Interviewer: What is the target, and what are the starting sequences?

Designer: The target is a hemerythrin-like domain-containing protein from Sphingobium. The binder is an antibody Fv, with each chain numbered sequentially from its first residue.

Target: MTDDIFRQHRVMIAAGEDLLATARRTPPARLEEIAQLRVRLAGLAMAHLKAEEETIVRPLMSSGRIDQIPGAAALIAECRAGHGAYSDHVRRWTLPAIDADRAGYAQALSQMLDQLRVMMEREERLLYWPALRLLGATPRETQAG

Starting binder: VH: QVQLVQSGAEVKKPGSSVKVSCKASGGRISRFSISWVRQAPGQGLEWMGSIYRVIGLENYAQKFQGRVTITADESTSTAYMELSSLRSEDTAVYYCARLRFHALDHWGQGTLVTVSS VL: DIQMTQSPSSVSASVGDRVTITCRASQGIYSILNWYQQKPGKAPKLLIYADKILRSGVPSRFSGSGSGTDFTLTISSLQPEDFATYYCQQEREFYTFGQGTKVEIK

Computed backbone of the complex, before any changes:
């Protein structure tokens, strides 16, 4: 994926909004169309988690620099909990469950997207920018400790 | 659909203060952040500050630090921007806008504030 | 502060022309740049976010490209309703706007 981790956030939200708009369509969208959009969002989420791990989390952990970013460990744990909540949402809303209650699915998806936006904003401000600044700095031989 | 409706135009004297309101409809102000952006006649856009609704935090551009206060009233779904110690160069159209994931995706109609003696 | 420099300040073009507006950041901002359109007497309107993503309802003749410090907004075939001033905005350190580019129809 050629997108940076910041654009990945926005692409994921856009994909989620497409899914939400489709779930709210009148007359009801075909279940197959909803299924395809769910698969697309899941793929984007998995690719993003991999990119985040490779670009931010693993370098901070292996370099020992995570302690130089206030609250980074707690924020990473918070992000992992958010992924668990996304997985729980997907597990609860099987295609038959969606077909039986499209309005309930749309409301649950909307709430999850709101939570995801808040999490992504916190990640960028409190983790991504500090980490990229720190990891772009001269390696360990110039830092005490 | 979110709409932001601002208070009407104001004429103020130098040294006074102005408080512009921004009422949200079609969504609750508690669910999104509000930014204030101004535009002097013939000039570009200038961000003044934002209130981040979830935790009630405010951030202000350094230029306006100490002169601007941004607040929100959940019960009336209304945000406010107050600018004190007005000068003639504060003459501008003042916009509120919904800040959603750092983009300003819905804007109020603007409020002209004229500062003249 | 991250400064955003737009060019040109204005452009006169005919309907059907390709128009390109550039925006340069004083520091790297990755892909997180937004574009706004403002018509005279109106509030600005978000066109593009994350440098390339068109907001719903924005015509496909608008496109964005770039990354890092250099970004472009392209209107592939200028229409009469595209007469406006265009602003870029960075998200990295709070928010600053470019000074604007006025597009005038000949």
């Amino acid at each position: 994926m050629t997108d940076d981790i910041f654009r990945q956030h926005r692409v994921m939200i856009a994909a989620g909004e497409d899914l939400l708009a489709t779930a709210r369509r009148t007359p009801p969208a075909r279940l197959e169309e909803i299924a395809q959009l769910r698969v697309r969002l899941a793929g984007l989420a998995m690719a993003h988690l991999k990119a985040e791990e490779e670009t931010i989390v693993r370098p901070l952990m292996s370099s020992g620099r995570i302690d130089q970013i206030p609250g980074a460990a707690a924020l990473i744990a918070e992000c992992r909990a958010g992924h668990g909540a996304y997985s729980d949402h997907v597990r609860r809303w099987t295609l038959p469950a969606i077909d039986a209650d499209r309005a309930g699915y749309a409301q649950a998806l909307s709430q999850m997207l709101d939570q995801l936006r808040v999490m992504m904003e916190r990640e960028e401000r409190l983790l991504y920018w500090p980490a990229l600044r720190l990891l772009g700095a001269t390696p360990r031989e110039t830092q005490a400790g | 659909q979110v709409q932001l409706v601002q208070s009407g135009a104001e004429v103020k004297k130098p040294g006074s203060s102005v408080k512009v309101s921004c009422k949200a409809s079609g969504g609750r102000i508690s669910r999104f952040s509000i930014s204030w952006v101004r535009q002097a006649p013939g000039q570009g856009l200038e961000w003044m500050g934002s209130i981040y609704r979830v935790i009630g935090l405010e951030n202000y551009a350094q230029k306006f630090q100490g002169r601007v206060t941004i607040t929100a009233d959940e019960s009336t779904s209304t945000a406010y921007m107050e600018l004190s110690s007005l000068r003639s160069e504060d003459t501008a159209v003042y916009y509120c806008a919904r800040l959603r994931f750092h983009a300003l995706d819905h804007w109020g109609q603007g409020t002209l504030v004229t500062v003249s003696s | 502060d991250i400064q955003m420099t737009q060019s040109p300040s204005s452009v006169s073009a005919s309907v059907g022309d390709r128009v390109t507006i550039t925006c340069r950041a004083s520091q790297g901002i990755y892909s997180i740049l937004n574009w706004y359109q403002q018509k005279p007497g109106k509030a600005p309107k978000l066109l593009i976010y994350a440098d390339k993503i068109l907001r719903s309802g924005v015509p496909s003749r608008f496109s964005g490209s770039g990354s890092g410090t250099d970004f472009t907004l392209t209107i592939s075939s200028l229409q009469p309703e595209d007469f406006a001033t265009y602003y870029c905005q960075q998200e990295r350190e709070f928010y600053t706007f470019g000074q604007g580019t006025k597009v005038e129809i000949k």

Interviewer: How does that starting design sit?

Designer: It lies across the target's helices and the loops beside them. Heavy-chain F101 reaches H9, R10, R117, M120 and E121, while heavy-chain R100 pairs with E17. On the light-chain side, Y30 and I32 cover F6 and W129, S31 hydrogen-bonds to D4, and E91 forms a salt bridge with R10. Structures and outcomes alike are computed: nothing is measured in a lab, and each effect is called from how a structure prediction model rates the interface.

Interviewer: Take light-chain Y30I/I32E/R92G. What does replacing all three do?

Designer: Y30I/I32E/R92G is about as likely to bind as the starting design, by the model, so the start remains the reference. I30 keeps F6 and W129 but loses D4 and L132. E32 gives up F6 and W129 for a salt bridge with R10. G92 no longer touches W129, though its backbone bonds to R125. Perhaps the new charge pairing offsets the lost hydrophobic contact, but three mutations together can't be separated.

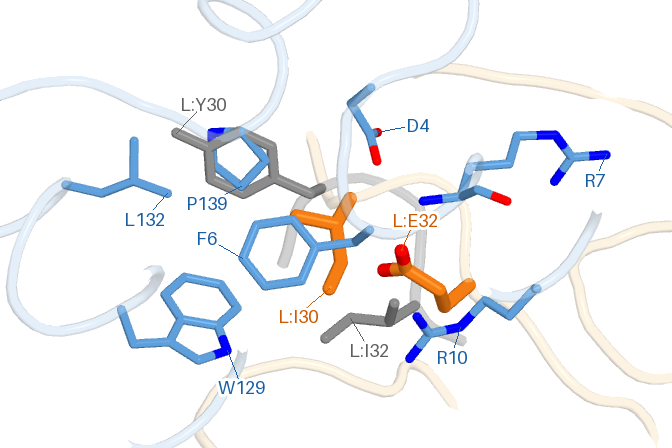
Light-chain Y30I and I32E near target residues D4, F6, R7, R10, W129, L132 and P139, with old side chains gray, new ones orange and the target's residues blue. In every panel, a dashed line is a polar contact in that particular model; the text counts only contacts that most of the models share.

Interviewer: Next is heavy-chain F101L, which swaps an aromatic ring for a smaller hydrophobic side chain.

Designer: By the model, F101L is more likely to bind, and it becomes the reference. L101 still touches the target's H9, R10, M120 and E121, and its backbone keeps its hydrogen bond to E121. Only the contact with R117 goes. The smaller side chain may simply fit this patch better.

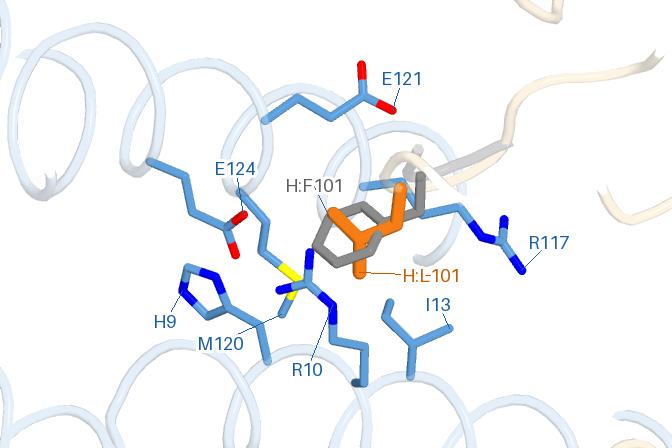
Heavy-chain F101L near target residues H9, R10, I13, R117, M120, E121 and E124.

Interviewer: And light-chain I53L, where one hydrophobic residue replaces another of the same size?

Designer: The I53L variant is also more likely to bind, by the model, and is carried forward. In the reference, I53 touches the target's R7, R10 and V11; L53 keeps R10 and V11. Elsewhere, heavy-chain H102 gains contact with I13, and heavy-chain L101 loses its backbone bond to E121. These small changes don't clearly explain the gain.

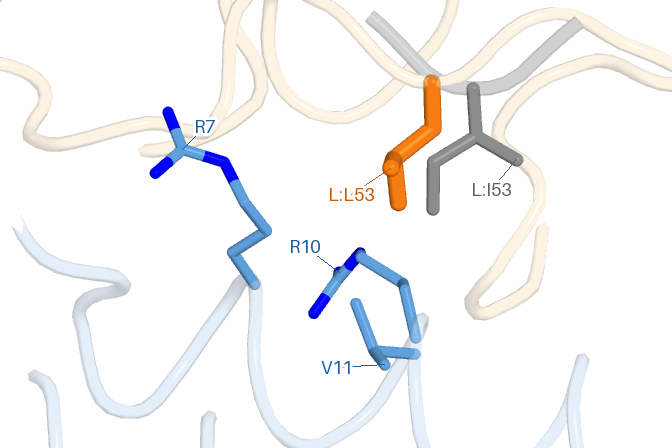
Light-chain I53L near target residues R7, R10 and V11.

Interviewer: What about light-chain S31R, a long, charged side chain in place of a small one?

Designer: S31R is far less likely to bind, by the model, so the reference stays put. S31 hydrogen-bonds to D4 and to the backbone of R7, and also touches R7. With R31, the model no longer settles on a reliable placement, so there are no new contacts to read. A bulky positive charge beside the target's own R7 is a plausible cause.

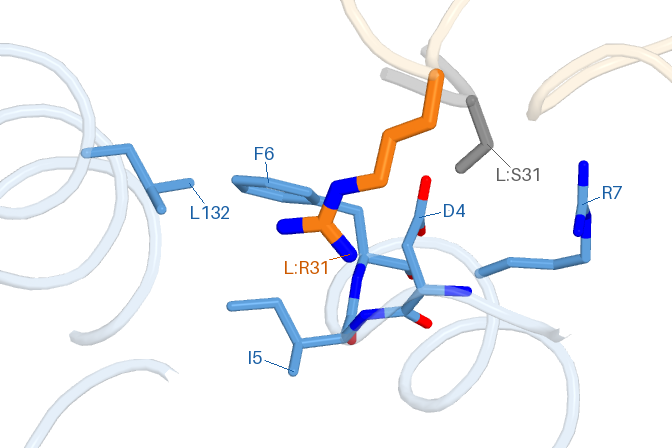
Light-chain S31R laid onto the earlier design's pose, near target residues D4, I5, F6, R7 and L132.

Interviewer: Now three at once: heavy-chain I55A with light-chain S31G and R92G.

Designer: Together, I55A/S31G/R92G are more likely to bind, by the model, and this variant is the new reference. A55 keeps R125 and L126 but drops R122. G31 retains only its backbone bond to D4. G92 gives up W129 and keeps its backbone bond to R125. Losing R92 also removes a positive charge near the target's R133, which may help, but the gain belongs to the trio.

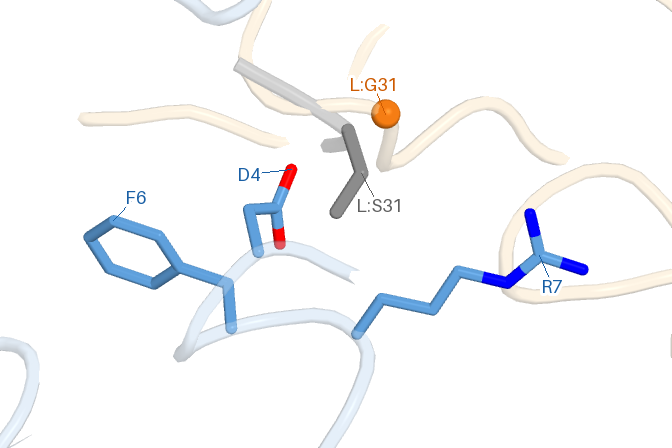
Light-chain S31G near target residues D4, F6 and R7.

Interviewer: Heavy-chain R100G, light-chain G31D and light-chain G92N come next. How does that set fare?

Designer: R100G/G31D/G92N is far less likely to bind, by the model, and the reference is unchanged. In the reference, R100 forms a salt bridge with the target's D114, while G31 and G92 make backbone bonds to D4 and R125. None of these can be followed into the variant, whose placement is unreliable. D31 would bring a negative charge towards D4, a possible contributor, but nothing here isolates it.

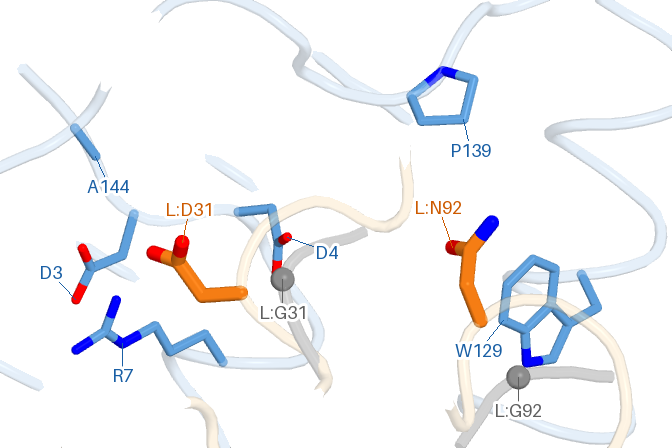
Light-chain G31D and G92N laid onto the earlier design's pose, near target residues D3, D4, R7, W129, P139 and A144.

Interviewer: Then heavy-chain R100N and L101F, combined with light-chain G92L?

Designer: R100N/L101F/G92L is far less likely to bind, by the model, so the reference holds. N100 trades the salt bridge with D114 for a hydrogen bond to E17. F101 touches more residues than L101 does, including H9, I13 and E124. L92 reaches W129 but loses the backbone bond to R125. The whole binder shifts, so extra contacts at one position don't rescue it, and the blame can't be divided.

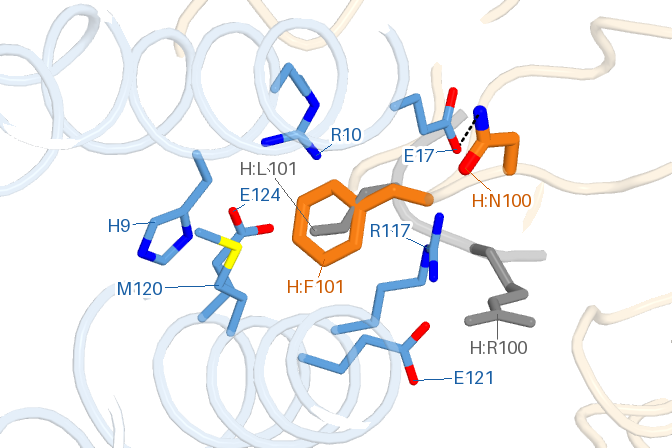
Heavy-chain R100N and L101F near target residues H9, R10, E17, R117, M120, E121 and E124.

Interviewer: What happens with heavy-chain V54Y, which adds a large aromatic side chain?

Designer: V54Y leaves binding about equally likely, by the model, and the reference stays. V54 touches V118, E121 and R122, with a backbone bond to R122. Y54 keeps V118 and E121, and its backbone bonds to both E121 and R122. The position appears to tolerate size, since most of its contacts survive.

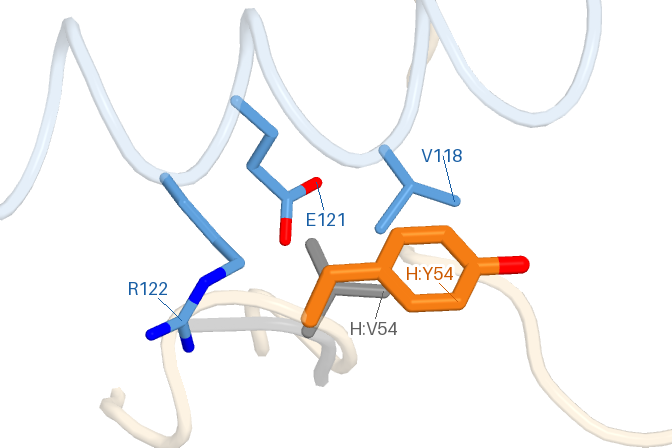
Heavy-chain V54Y near target residues V118, E121 and R122.

Interviewer: Heavy-chain H102L now, alongside light-chain I32T and K52D.

Designer: This variant, H102L/I32T/K52D, is more likely to bind, by the model, and becomes the reference. L102 sits against I13, where H102 has only marginal contact. T32 keeps R7 and R10 but leaves F6. At light-chain 52, a lysine close to the target's R7 gives way to an aspartate that forms a salt bridge with it. That charge reversal is the most natural explanation, though the three mutations aren't tested apart.

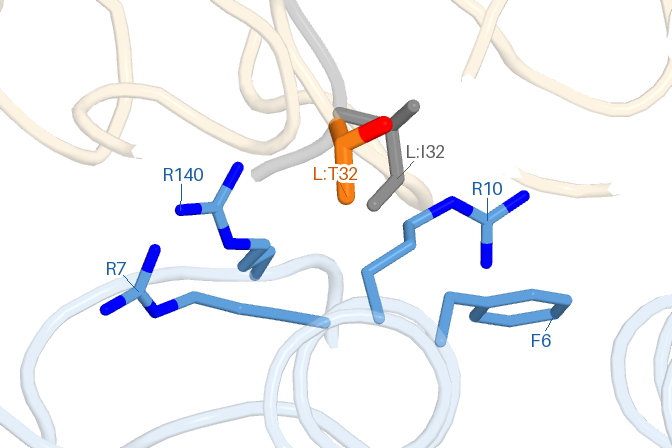
Light-chain I32T near target residues F6, R7, R10 and R140.

Interviewer: Suppose heavy-chain Y52I joins light-chain Y30I and T32E.

Designer: Y52I/Y30I/T32E is far less likely to bind, by the model, and isn't kept. Y30 touches W129, L132 and the loop from A137 to P139, and hydrogen-bonds to the backbone of A137 and T138; I30 keeps only faint contact with F6, W129 and L132. E32 reaches R10 but lies close to the acidic D4. I52 still touches R125. Losing Y30's broad contact may matter most, but the combination doesn't prove it.

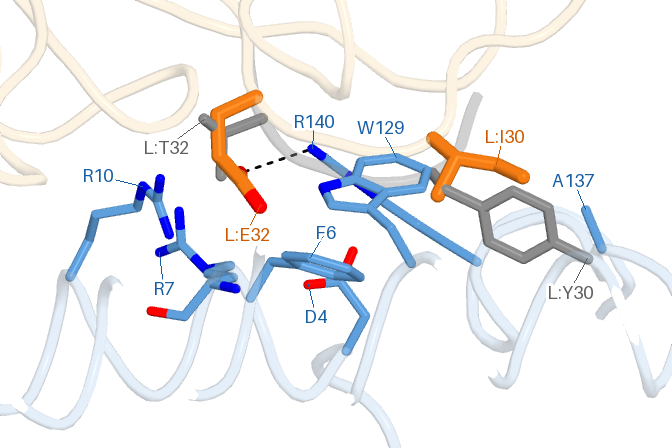
Light-chain Y30I and T32E near target residues D4, F6, R7, R10, W129, A137 and R140.

Interviewer: Heavy-chain A55L puts a larger side chain back at position 55. What then?

Designer: A55L is less likely to bind, by the model, so A55 stays in the reference. L55 touches E121, R122 and R125, but neighboring V54 loses its contacts with E121 and R122 and its backbone bond to R122. The added bulk probably disturbs that neighbor.

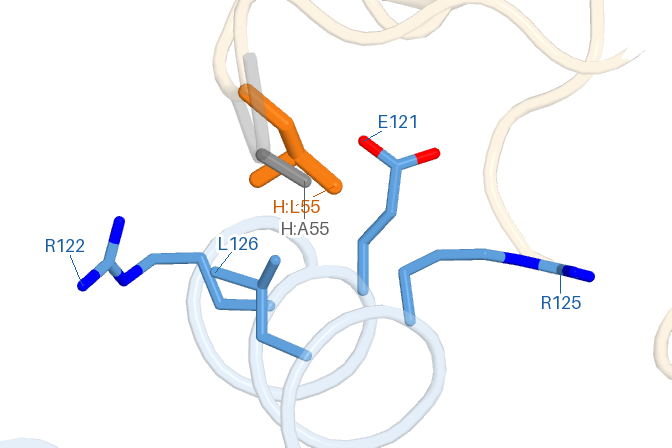
Heavy-chain A55L near target residues E121, R122, R125 and L126.

Interviewer: And heavy-chain A103I?

Designer: With A103I, the model sees no real change in the likelihood of binding, and the reference stands. A103 has no steady contact with the target, and I103 only grazes R10. Added hydrophobic size finds little to hold here.

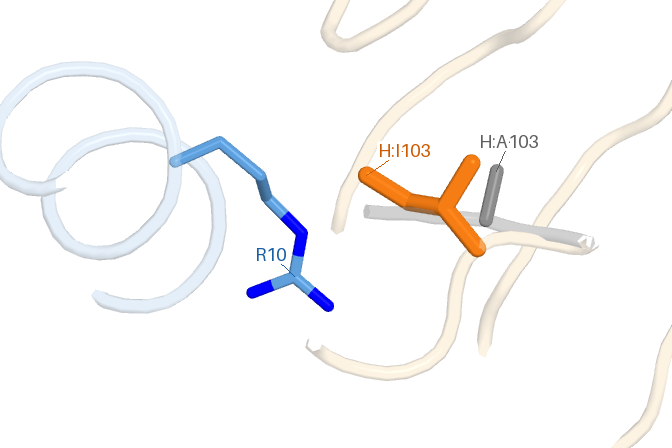
Heavy-chain A103I near target residue R10.

Interviewer: Light-chain D51E keeps the charge but lengthens the side chain. Does that matter?

Designer: Hardly: D51E is about as likely to bind, by the model, and the reference is unchanged. D51 pairs with the target's R140, whereas E51 pairs with R7. One salt bridge replaces another, which fits the level result.

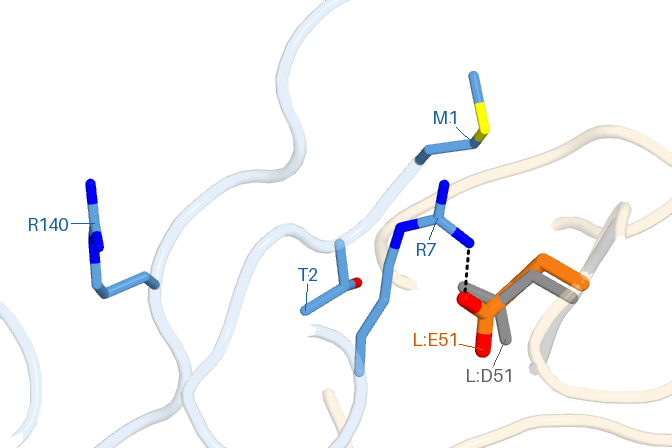
Light-chain D51E near target residues M1, T2, R7 and R140.

Interviewer: What does light-chain G92L do alone?

Designer: On its own, G92L is far less likely to bind, by the model, and the reference keeps G92. The glycine's backbone bonds to R125; with leucine, no dependable placement emerges. The added side chain is probably too bulky here. This also suggests that G92L could account for much of the earlier drop alongside R100N and L101F.

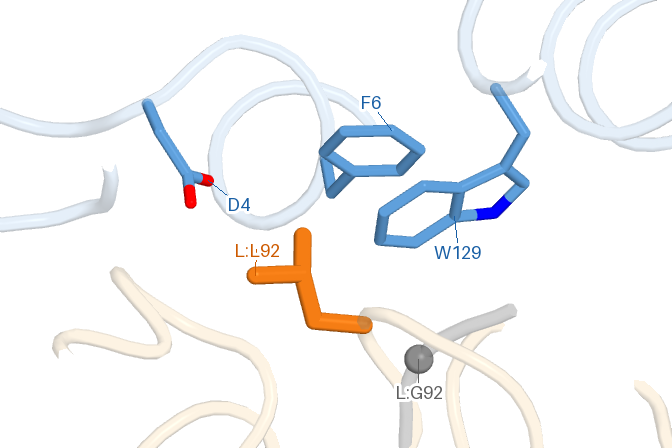
Light-chain G92L laid onto the earlier design's pose, near target residues D4, F6 and W129.

Interviewer: Heavy-chain Y52F removes just a hydroxyl. What follows?

Designer: Y52F is about equally likely to bind, by the model, so Y52 remains. The hydrogen bond to the target's R125 disappears while the contact with R125 persists. That bond seems to add little.

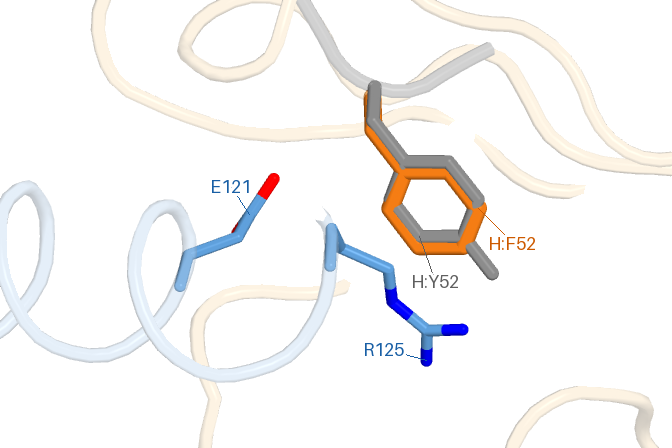
Heavy-chain Y52F near target residues E121 and R125.

Interviewer: And heavy-chain Y52I, now without the light-chain mutations?

Designer: Y52I alone makes binding neither more nor less likely, by the model, and the reference stays. I52 loses the hydrogen bond but touches both E121 and R125, so an aromatic ring isn't essential. The earlier large drop therefore isn't explained by Y52I alone; it points to the light-chain pair or the combination.

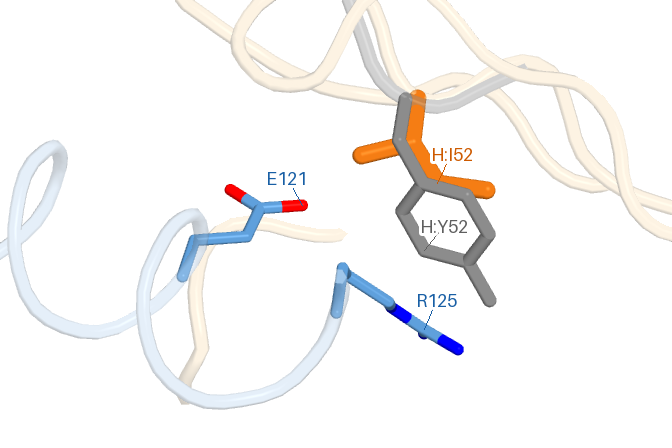
Heavy-chain Y52I near target residues E121 and R125.

Interviewer: How about heavy-chain L102A?

Designer: L102A is about as likely to bind, by the model, and isn't adopted. A102 loses I13 and barely meets R10 and R125, but L101 picks up I13. That neighbor may cover the loss.

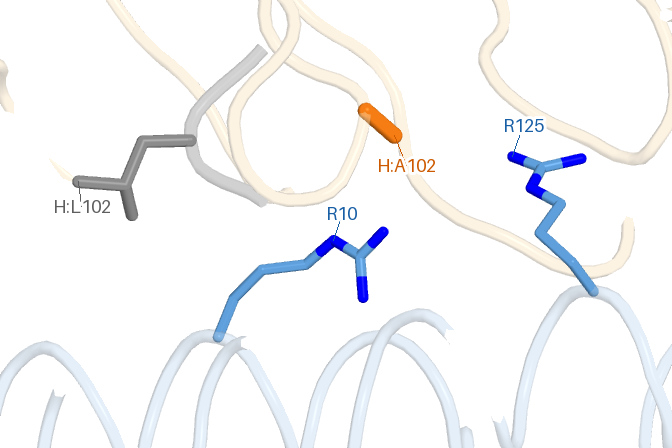
Heavy-chain L102A with the old binder laid onto the new pose, near target residues R10 and R125.

Interviewer: Which design ends up best?

Designer: The reference set by H102L/I32T/K52D, which also carries F101L, I53L, I55A, S31G and R92G. By the model, it is far more likely to bind than the start, though whether it really binds is unknown.

Final binder: VH: QVQLVQSGAEVKKPGSSVKVSCKASGGRISRFSISWVRQAPGQGLEWMGSIYRVAGLENYAQKFQGRVTITADESTSTAYMELSSLRSEDTAVYYCARLRLLALDHWGQGTLVTVSS VL: DIQMTQSPSSVSASVGDRVTITCRASQGIYGTLNWYQQKPGKAPKLLIYADDLLRSGVPSRFSGSGSGTDFTLTISSLQPEDFATYYCQQEGEFYTFGQGTKVEIK

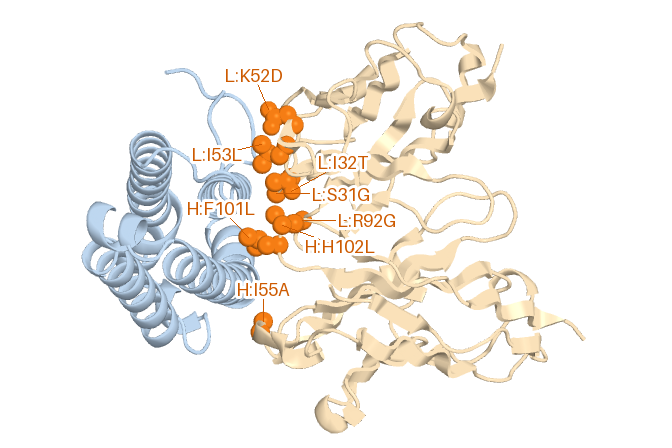
The whole final complex, with the target pale blue, the binder pale orange and the side chains that differ from the start shown as orange spheres.

Interviewer: So what does this target want from a binder?

Designer: The predictions favor compact hydrophobic residues at heavy-chain 101, against H9, R10 and M120, and at light-chain 53, against V11. Leucine does better than phenylalanine at the first and than isoleucine at the second. They favor a small residue at heavy-chain 55, where leucine does worse than alanine.

Light-chain 92 wants glycine, not leucine. Light-chain 31 suits something small, and arginine there is strongly disfavored; aspartate fails only in company, so its own effect is open.

The target's surface is rich in arginine, so acidic light-chain residues make sense: D52 faces R7, D51 faces R140, E91 faces R10 and E93 faces R133. Only position 51 is tested alone, and there either acid serves. Y30 makes broad contacts with W129, L132 and the nearby loop, but its replacement is tested only in combinations, with mixed results.

Heavy-chain 52, 54, 102 and 103 tolerate the single changes tried. The main things to avoid are bulk at light-chain 92 or heavy-chain 55, and positive charge beside the target's arginines.